User: Which surface of the target, arsenate reductase from Flavobacteriaceae, does this two-helix minibinder cover? Here are the chains.
Target: MISKDSKQINLYYHPNYQLSKKCLAIAKANKAVILPIDISKTGISQTDWSEMANMLNLSVVDLIDLNHDIIISKFGKSPDIDEFDALKIIENHPEVVDKPIAIRGNQIVRASHANDILKLQSSDTGEIRIP
Starting binder: NILRIMEAILEEQLKEPYKLASDVQEENARKGDNKGLLRKRSKLVDIIVELEEELEEVRKKIEAQQ

Structure prediction before any mutation:
């Protein structure tokens, strides 16, 4: 179940990616209360992945790096992957989720740049506050 | 017990870059978008990530001894 604590940032990430480490550093520098969630060690449910995708207005397959070596080797380029396939792929190969997803209350960001984590707003002021 | 000393040194070394990065972000917020300040923060973030990776490696070695 995805935590919706309005003061805490839940950062879902895979440790293979430098972008996630940069997001964490920026959040800590702004004194954020952050819960880093290493998706390689923590079993994230298929329901939780679907909820994150829905909050982002994306499909689950949109969370997958389709250019990842594992995807190309197992499915080829431009694979036709449905939602059930995407959930299975993430469950078996979480490293295909290349961009971290940060959640604070009802706000979510899929970070393409480390500074994207600063888009999360504090629920108590309407401004982004990272304590 | 060298590993615990290394851990403490790295934890101390992280304090200044985090403080400086926070100061840069505060200055950037006051002045609006500033490419120079954002570039300065990016360099500080790179330093923090390097130190955090070293700290993580030390902590893995401590855990392996326990």
């Amino acid at each position: 179940m995805i935590s919706k604590d309005s003061k805490q940032i839940n950062l879902y990430y895979h440790p293979n990616y430098q972008l996630s480490k940069k997001c964490l550093a920026i959040a800590k520098a702004n004194k954020a209360v952050i819960l880093p969630i290493d998706i390689s060690k923590t079993g994230i449910s298929q329901t939780d992945w679907s909820e994150m995708a829905n909050m982002l207005n994306l499909s689950v397959v949109d969370l997958i790096d389709l250019n990842h070596d594992i995807i190309i080797s197992k499915f080829g380029k431009s694979p036709d992957i449905d939602e059930f396939d995407a959930l299975k792929i993430i469950e078996n190969h979480p490293e295909v989720v290349d961009k971290p997803i940060a959640i604070r209350g009802n706000q979510i960001v899929r970070a393409s740049h480390a500074n994207d984590i600063l888009k999360l707003q504090s629920s108590d002021t309407g401004e982004i506050r990272i304590p | 017990n060298i590993l615990r000393i290394m851990e403490a040194i790295l934890e101390e070394q992280l304090k200044e870059p985090y403080k400086l990065a926070s100061d840069v972000q505060e200055e950037n917020a006051r002045k609006g978008d500033n490419k120079g300040l954002l570039r300065k923060r990016s360099k500080l973030v790179d330093i923090i990530v390097e130190l955090e990776e070293e700290l993580e490696e030390v902590r893995k070695k401590i855990e392996a001894q326990q």

Model: Mostly one helical face of the target, where three lysines (Lys21, Lys22 and Lys28) surround the greasier Ala25, Ile26 and Ala29. Asn115, on another target helix, sits at the edge. The binder's helix 1 brings Tyr18 and Ser22; its helix 2 brings Arg41, Val45, Asp46, Ile48, Val49, Glu52 and Glu53. Structures and outcomes here are all computed, plausible but not confirmed by experiment. "The reference" means the best design so far, at first the starting binder.

User: Take helix 1 of the binder. Does the mutation Tyr18 to Met improve or worsen binding to the target?

Model: It worsens it, by a large margin in the predictions. In the reference, Tyr18 lies against the target's Ala25, Lys28 and Ala29. With Met18 the model can't settle on a reliable placement, so there are no new contacts to read. Met is also sizeable and greasy, so the missing aromatic ring is the likelier reason. The reference stays.

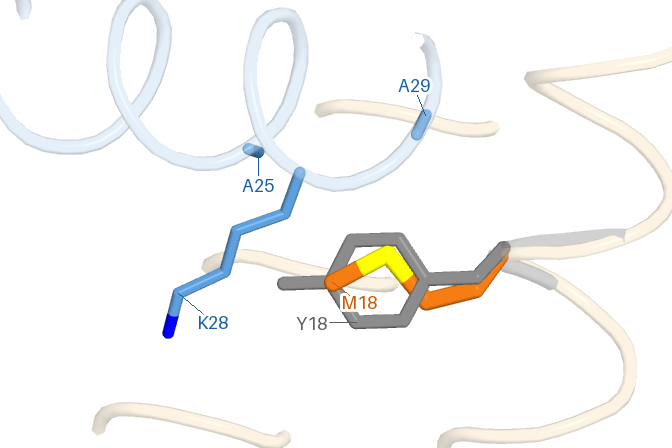
Tyr18 to Met in the binder, with the old side chain in gray, the new one in orange and the target's Ala25, Lys28 and Ala29 in blue. Each close-up shows one of several predicted models, with close polar atoms joined by dashes; the discussion ignores those that don't recur across predictions.

User: On helix 2, is Glu52 to Ala favourable or unfavourable for binding?

Model: Unfavourable, and predicted to be far worse than the reference. Glu52 forms a salt bridge with the target's Lys28. Ala has no charge to offer that lysine, which probably contributes to the loss. The variant's own position on the target is too uncertain to interpret, and Glu52 is kept.

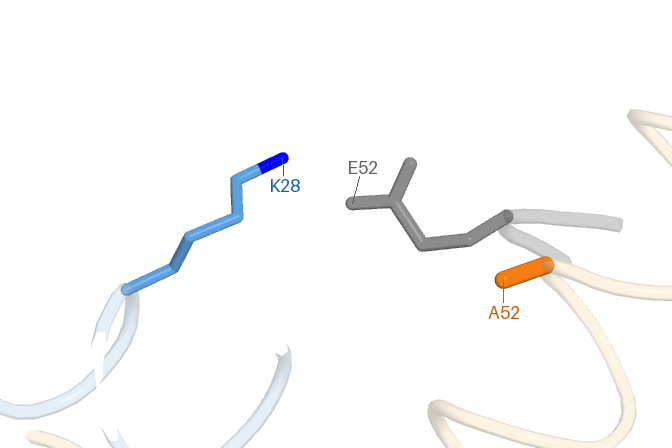
Glu52 to Ala in the binder, beside the target's Lys28.

User: Back at position 18, is it true that Tyr18 to Ser would leave binding to the target unaffected?

Model: No, predicted binding would drop sharply. Ser is small and polar, so it likely can't replace the broad aromatic contact Tyr18 makes with the target's Ala25, Lys28 and Ala29. Again no dependable bound arrangement emerges, and the reference is unchanged.

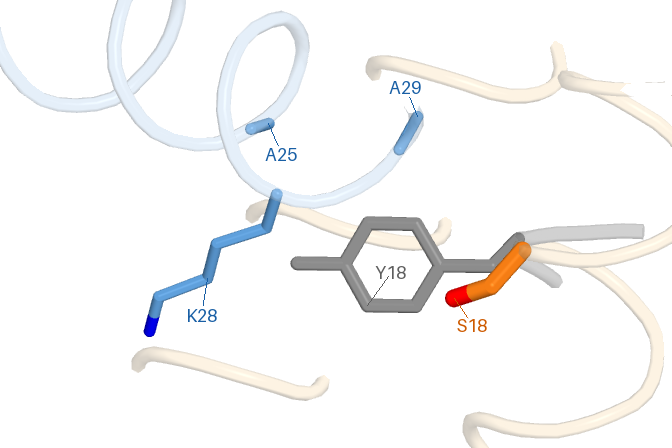
Tyr18 to Ser in the binder, beside the target's Ala25, Lys28 and Ala29.

User: Now two mutations together on helix 1: Arg4 to Tyr and Ala21 to Gln. Would this variant be preferred over the reference?

Model: Yes, it is predicted to bind better. Residue 4 has no steady contact with the target before or after. Ala21 only grazes the target's Ala29, whereas the longer Gln21 rests against it. The binder's Arg41 also gains contact with the target's Leu118. The pair was tried together, so the gain can't be assigned to either mutation. Both are carried forward in the new reference.

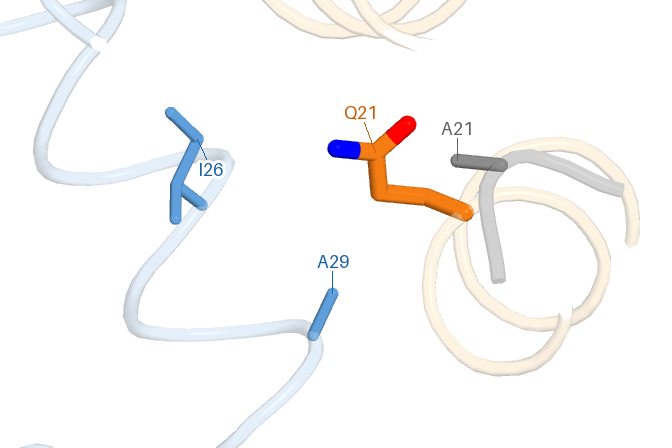
Ala21 to Gln in the binder, beside the target's Ile26 and Ala29.

User: Would Val49 to Ala, on helix 2, be a step backward for this binder?

Model: Yes, predicted binding worsens greatly. Val49 nestles against the target's Lys21 and Lys22. Ala is also nonpolar but smaller, so lost bulk is a reasonable explanation. The model gives no trustworthy pose for the variant, and Val49 remains.

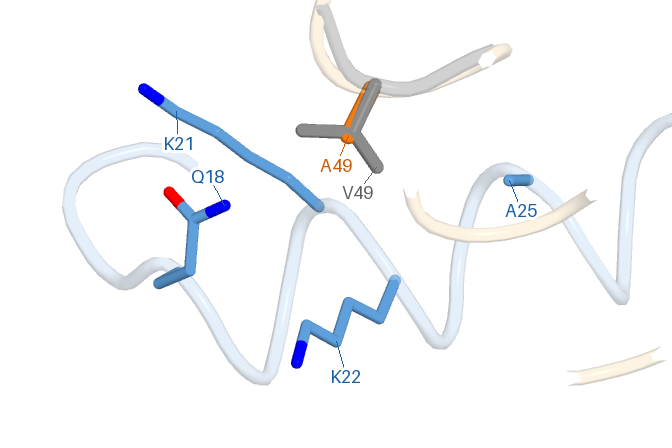
Val49 to Ala in the binder, laid onto the earlier design's pose, with the target's Gln18, Lys21, Lys22 and Ala25.

User: Does Asp46 to Trp improve or worsen binding?

Model: It worsens it, with a large predicted loss. In the reference, Asp46 on helix 2 forms a salt bridge with the target's Lys22. Trp is bulky and uncharged, so it can't supply that pairing, a likely part of the problem. Where Trp46 would sit is unclear, and the reference keeps Asp46.

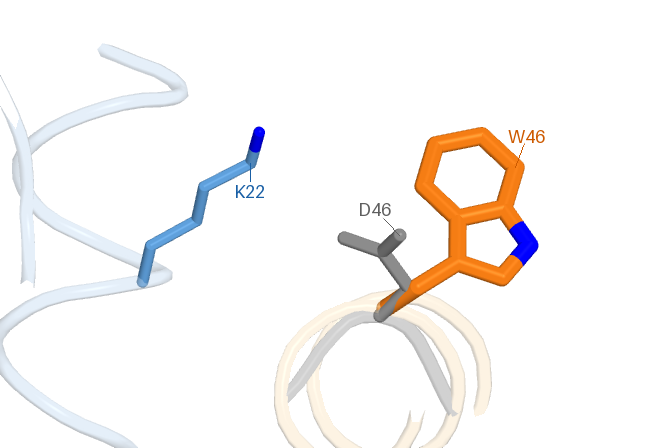
Asp46 to Trp in the binder, laid onto the earlier design's pose, with the target's Lys22.

User: Is Glu53 to Arg, also on helix 2, favourable or unfavourable?

Model: Unfavourable; the prediction is far worse than the reference. Glu53 touches the target's Lys21 and forms a salt bridge with it. Arg reverses the charge, probably setting positive against positive. No firm contacts can be read for Arg53, and Glu53 stays.

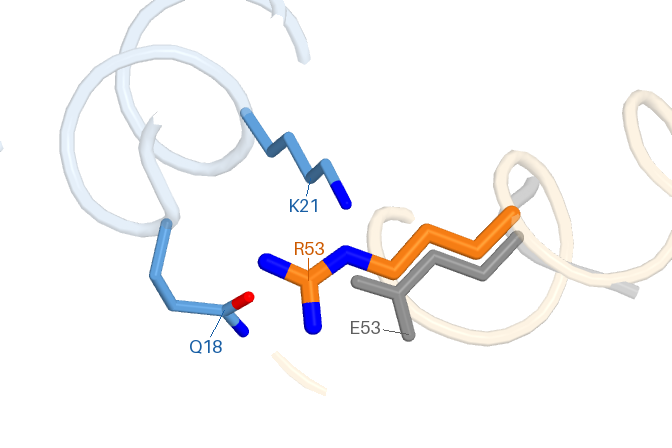
Glu53 to Arg in the binder, laid onto the earlier design's pose, with the target's Gln18 and Lys21.

User: Is it true that Tyr18 to Arg would leave binding unaffected?

Model: No, binding is predicted to drop heavily. Arg is long enough to reach the target, but it has no aromatic ring and brings a positive charge near the target's Lys28. Either could matter; the missing ring is what it shares with Met and Ser at this position. The variant has no reliable placement, so Tyr18 is retained.

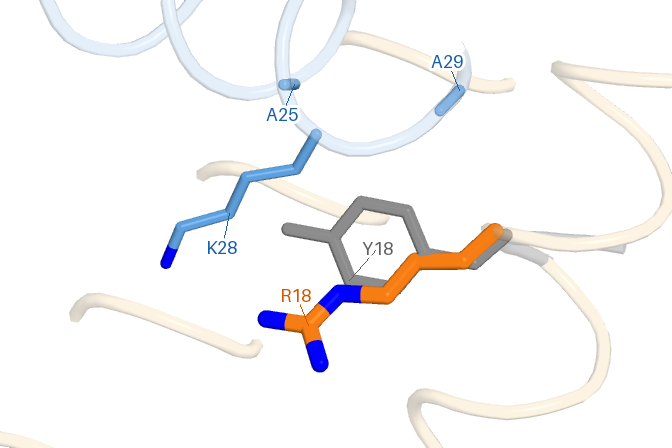
Tyr18 to Arg in the binder, laid onto the earlier design's pose, with the target's Ala25, Lys28 and Ala29.

User: Consider Ser22 to Ile on helix 1 with Arg41 to Asp on helix 2. Would that double variant be preferred over the reference?

Model: No, the reference is predicted to bind far better. Ser22's side chain hydrogen-bonds to the backbone of the target's Ala29, which Ile's side chain can't do. Arg41 hydrogen-bonds to the target's Asn115 and lies against Leu118, and Asp is shorter and oppositely charged. The trial doesn't show which mutation does the damage, and neither is kept.

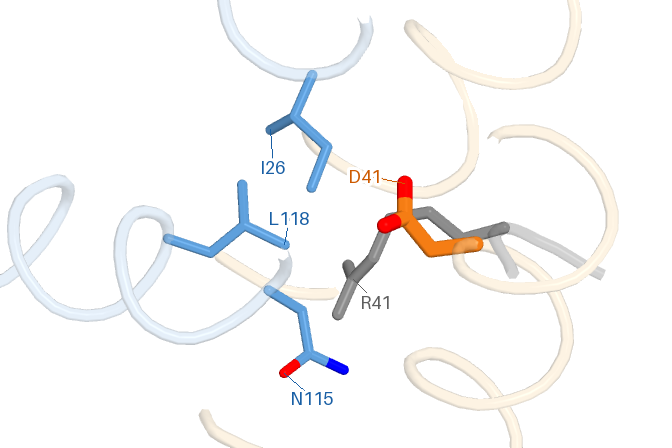
Arg41 to Asp in the binder, beside the target's Ile26, Asn115 and Leu118.

User: Would Leu38 to Phe together with Glu53 to Ile, both on helix 2, be a step backward?

Model: Yes, predicted binding worsens by a wide margin. Leu38 has only a marginal contact with the target's Asn115, while Glu53 pairs with the target's Lys21. Ile can't maintain that charge pairing, but Phe38 could equally be at fault. The reference is unchanged.

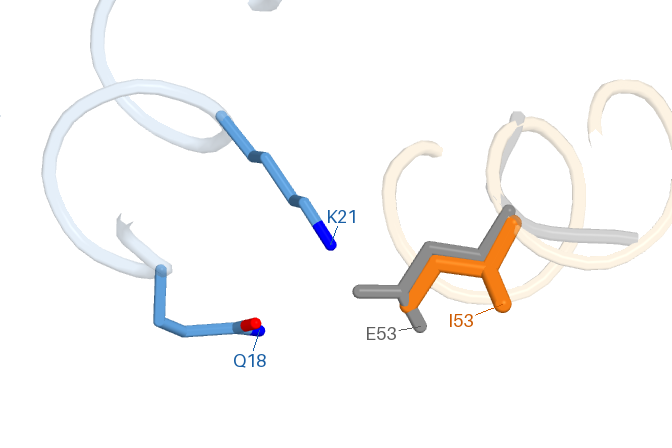
Glu53 to Ile in the binder, laid onto the earlier design's pose, with the target's Gln18 and Lys21.

User: Does Gln25 to Phe, on helix 1, improve or worsen binding?

Model: It improves it, according to the predictions. Gln25 makes only slight contact with the target's Ile26, Ala29 and Asn30. Phe25 sits among Ile26, Asn30, Val33, Ile34, Leu118 and Gln121, and its backbone hydrogen-bonds to Gln121. A large aromatic side chain plausibly suits this partly greasy pocket. The whole pose shifts too: the binder's Asn28 gains a hydrogen bond to Gln121, while Asp46 loses its salt bridge with Lys22. Phe25 joins the reference.

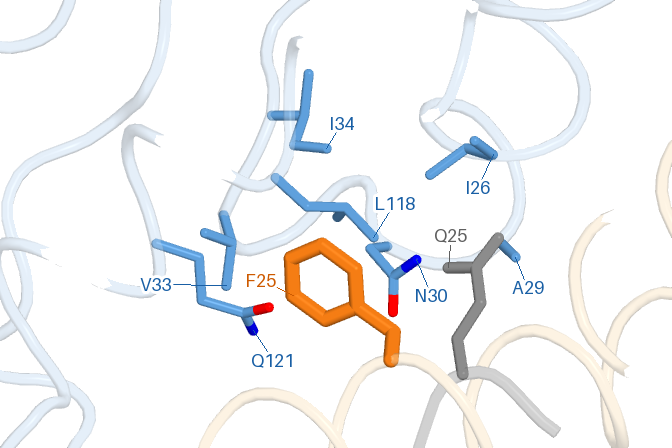
Gln25 to Phe in the binder, among the target's Ile26, Ala29, Asn30, Val33, Ile34, Leu118 and Gln121.

User: On helix 2, is Arg41 to Asn favourable or unfavourable?

Model: Favourable, with a large predicted gain. Arg41 lies against the target's Ile26 and Leu118 and hydrogen-bonds to Asn115. The shorter Asn41 gives up the first two contacts but keeps the hydrogen bond. Elsewhere, the binder's Gln21 and Ser22 gain hydrogen bonds to the target's Asn30, though Glu53 no longer lies against Lys21. Small, neutral and polar seems to suffice here, but the contacts don't fully explain so large a gain. Asn41 is carried forward.

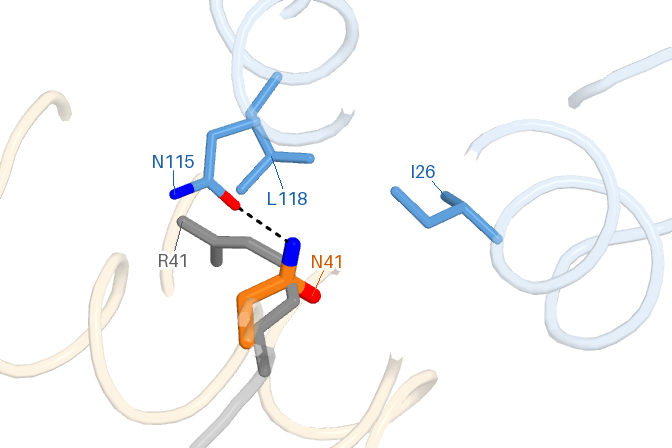
Arg41 to Asn in the binder, beside the target's Ile26, Asn115 and Leu118.

User: Is it true that Glu53 to Ala would leave binding unaffected?

Model: Yes, essentially unaffected in the predictions. That is notable, because Glu53 now hydrogen-bonds to the target's Gln18 and has a salt bridge with Lys21, and Ala53 has no steady contact. The binder's Asn41 does gain contact with Leu118, which may compensate. Losing the negative charge thus looks tolerable here, which suggests that Arg's positive charge was the trouble earlier. With no clear gain, the reference keeps Glu53.

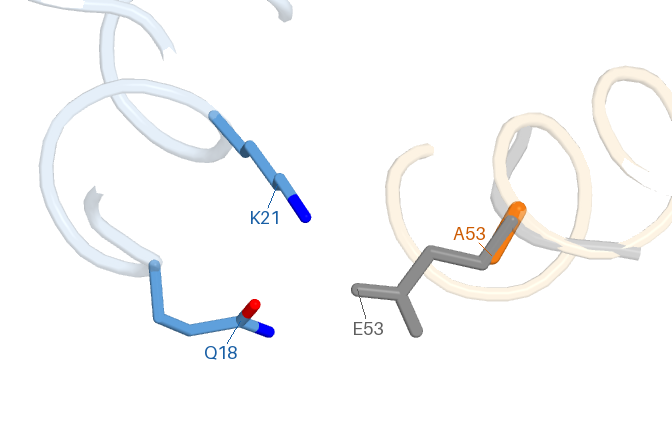
Glu53 to Ala in the binder, beside the target's Gln18 and Lys21.

User: Would the Phe25 to Lys variant be preferred over the reference?

Model: No, the reference is predicted to bind far better. Phe25 fills the space between the target's Ile26, Val33, Ile34 and Leu118. Lys is long but charged, probably a poor match for those greasy neighbours. The model finds no convincing pose for it, and Phe25 stays.

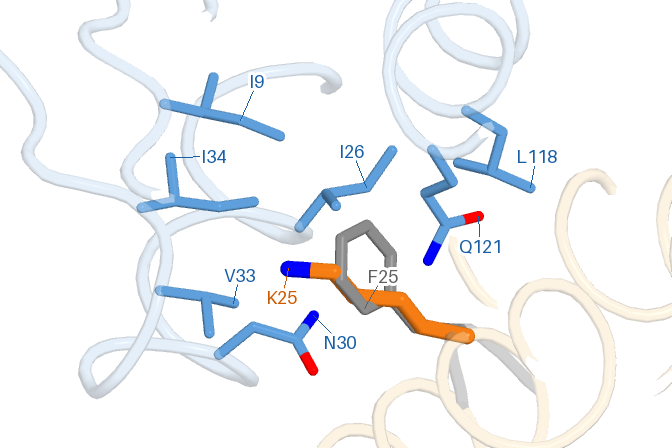
Phe25 to Lys in the binder, laid onto the earlier design's pose, with the target's Ile9, Ile26, Asn30, Val33, Ile34, Leu118 and Gln121.

User: Would Val45 to Met, on helix 2, be a step backward?

Model: Yes, predicted binding worsens, though less severely than with Lys25. Val45 touches the target's Lys22 and Ile26; Met45 keeps both and adds Ala25. The contacts therefore don't explain the loss. Val45 is kept.

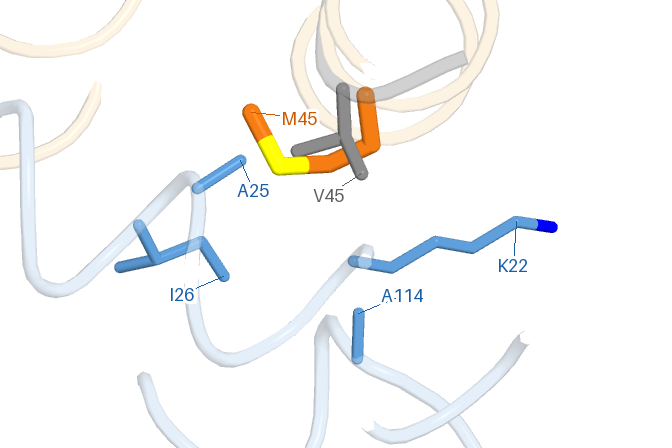
Val45 to Met in the binder, beside the target's Lys22, Ala25, Ile26 and Ala114.

User: Finally for helix 1, does combining Gln21 to Leu with Phe25 to Gln improve or worsen binding?

Model: It worsens it in the predictions, by a plain margin. Leu21 keeps contact with the target's Ala29 but loses Ile26 and the hydrogen bond to Asn30. Gln25 keeps Ile26 and Leu118 and hydrogen-bonds to Asn30, but loses the rest of Phe25's contacts. Less aromatic contact may contribute, though the two effects can't be separated. The reference stands.

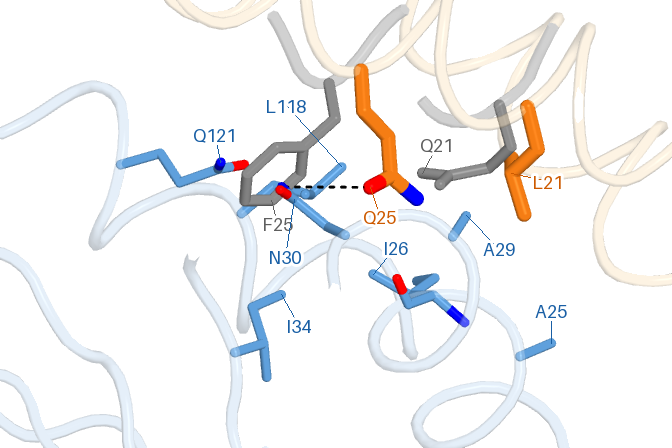
Gln21 to Leu and Phe25 to Gln in the binder, beside the target's Ala25, Ile26, Ala29, Asn30, Ile34, Leu118 and Gln121.

User: Which design comes out best overall?

Model: The one carrying Arg4 to Tyr, Ala21 to Gln, Gln25 to Phe and Arg41 to Asn, predicted to bind far better than the starting binder.
Best design: NILYIMEAILEEQLKEPYKLQSDVFEENARKGDNKGLLRKNSKLVDIIVELEEELEEVRKKIEAQQ

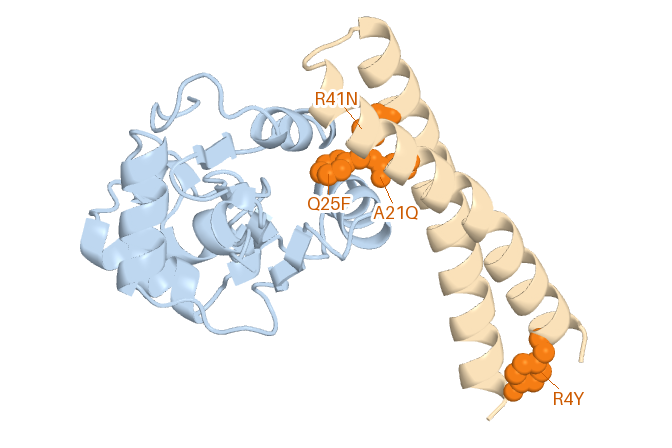
The whole final complex, with the target in pale blue, the binder in pale orange and the side chains that differ from the start as orange spheres.

User: So what does this target want from a binder?

Model: The predictions favor an aromatic residue at binder position 18, against the target's Ala25, Lys28 and Ala29; Met, Ser and Arg all fare far worse. They also favor Phe at 25, among Ile26, Val33, Ile34 and Leu118, and disfavor Lys there.

On helix 2, Val suits positions 45 and 49: Ala is too small at 49, and Met is worse at 45 for unclear reasons. Opposite the lysines, negative charge is the safer choice. Asp46 faces Lys22, and Trp is costly there. Glu52 mattered in the starting design, although it makes no listed contact in the final one. At 53, near Lys21, avoid Arg; Glu and Ala look equivalent.

At 41, a short neutral Asn that bonds to Asn115 is favored over Arg. Gln21 and Ser22 both reach Asn30 in the final design, but their replacements were tested only alongside other mutations, so their individual value remains open.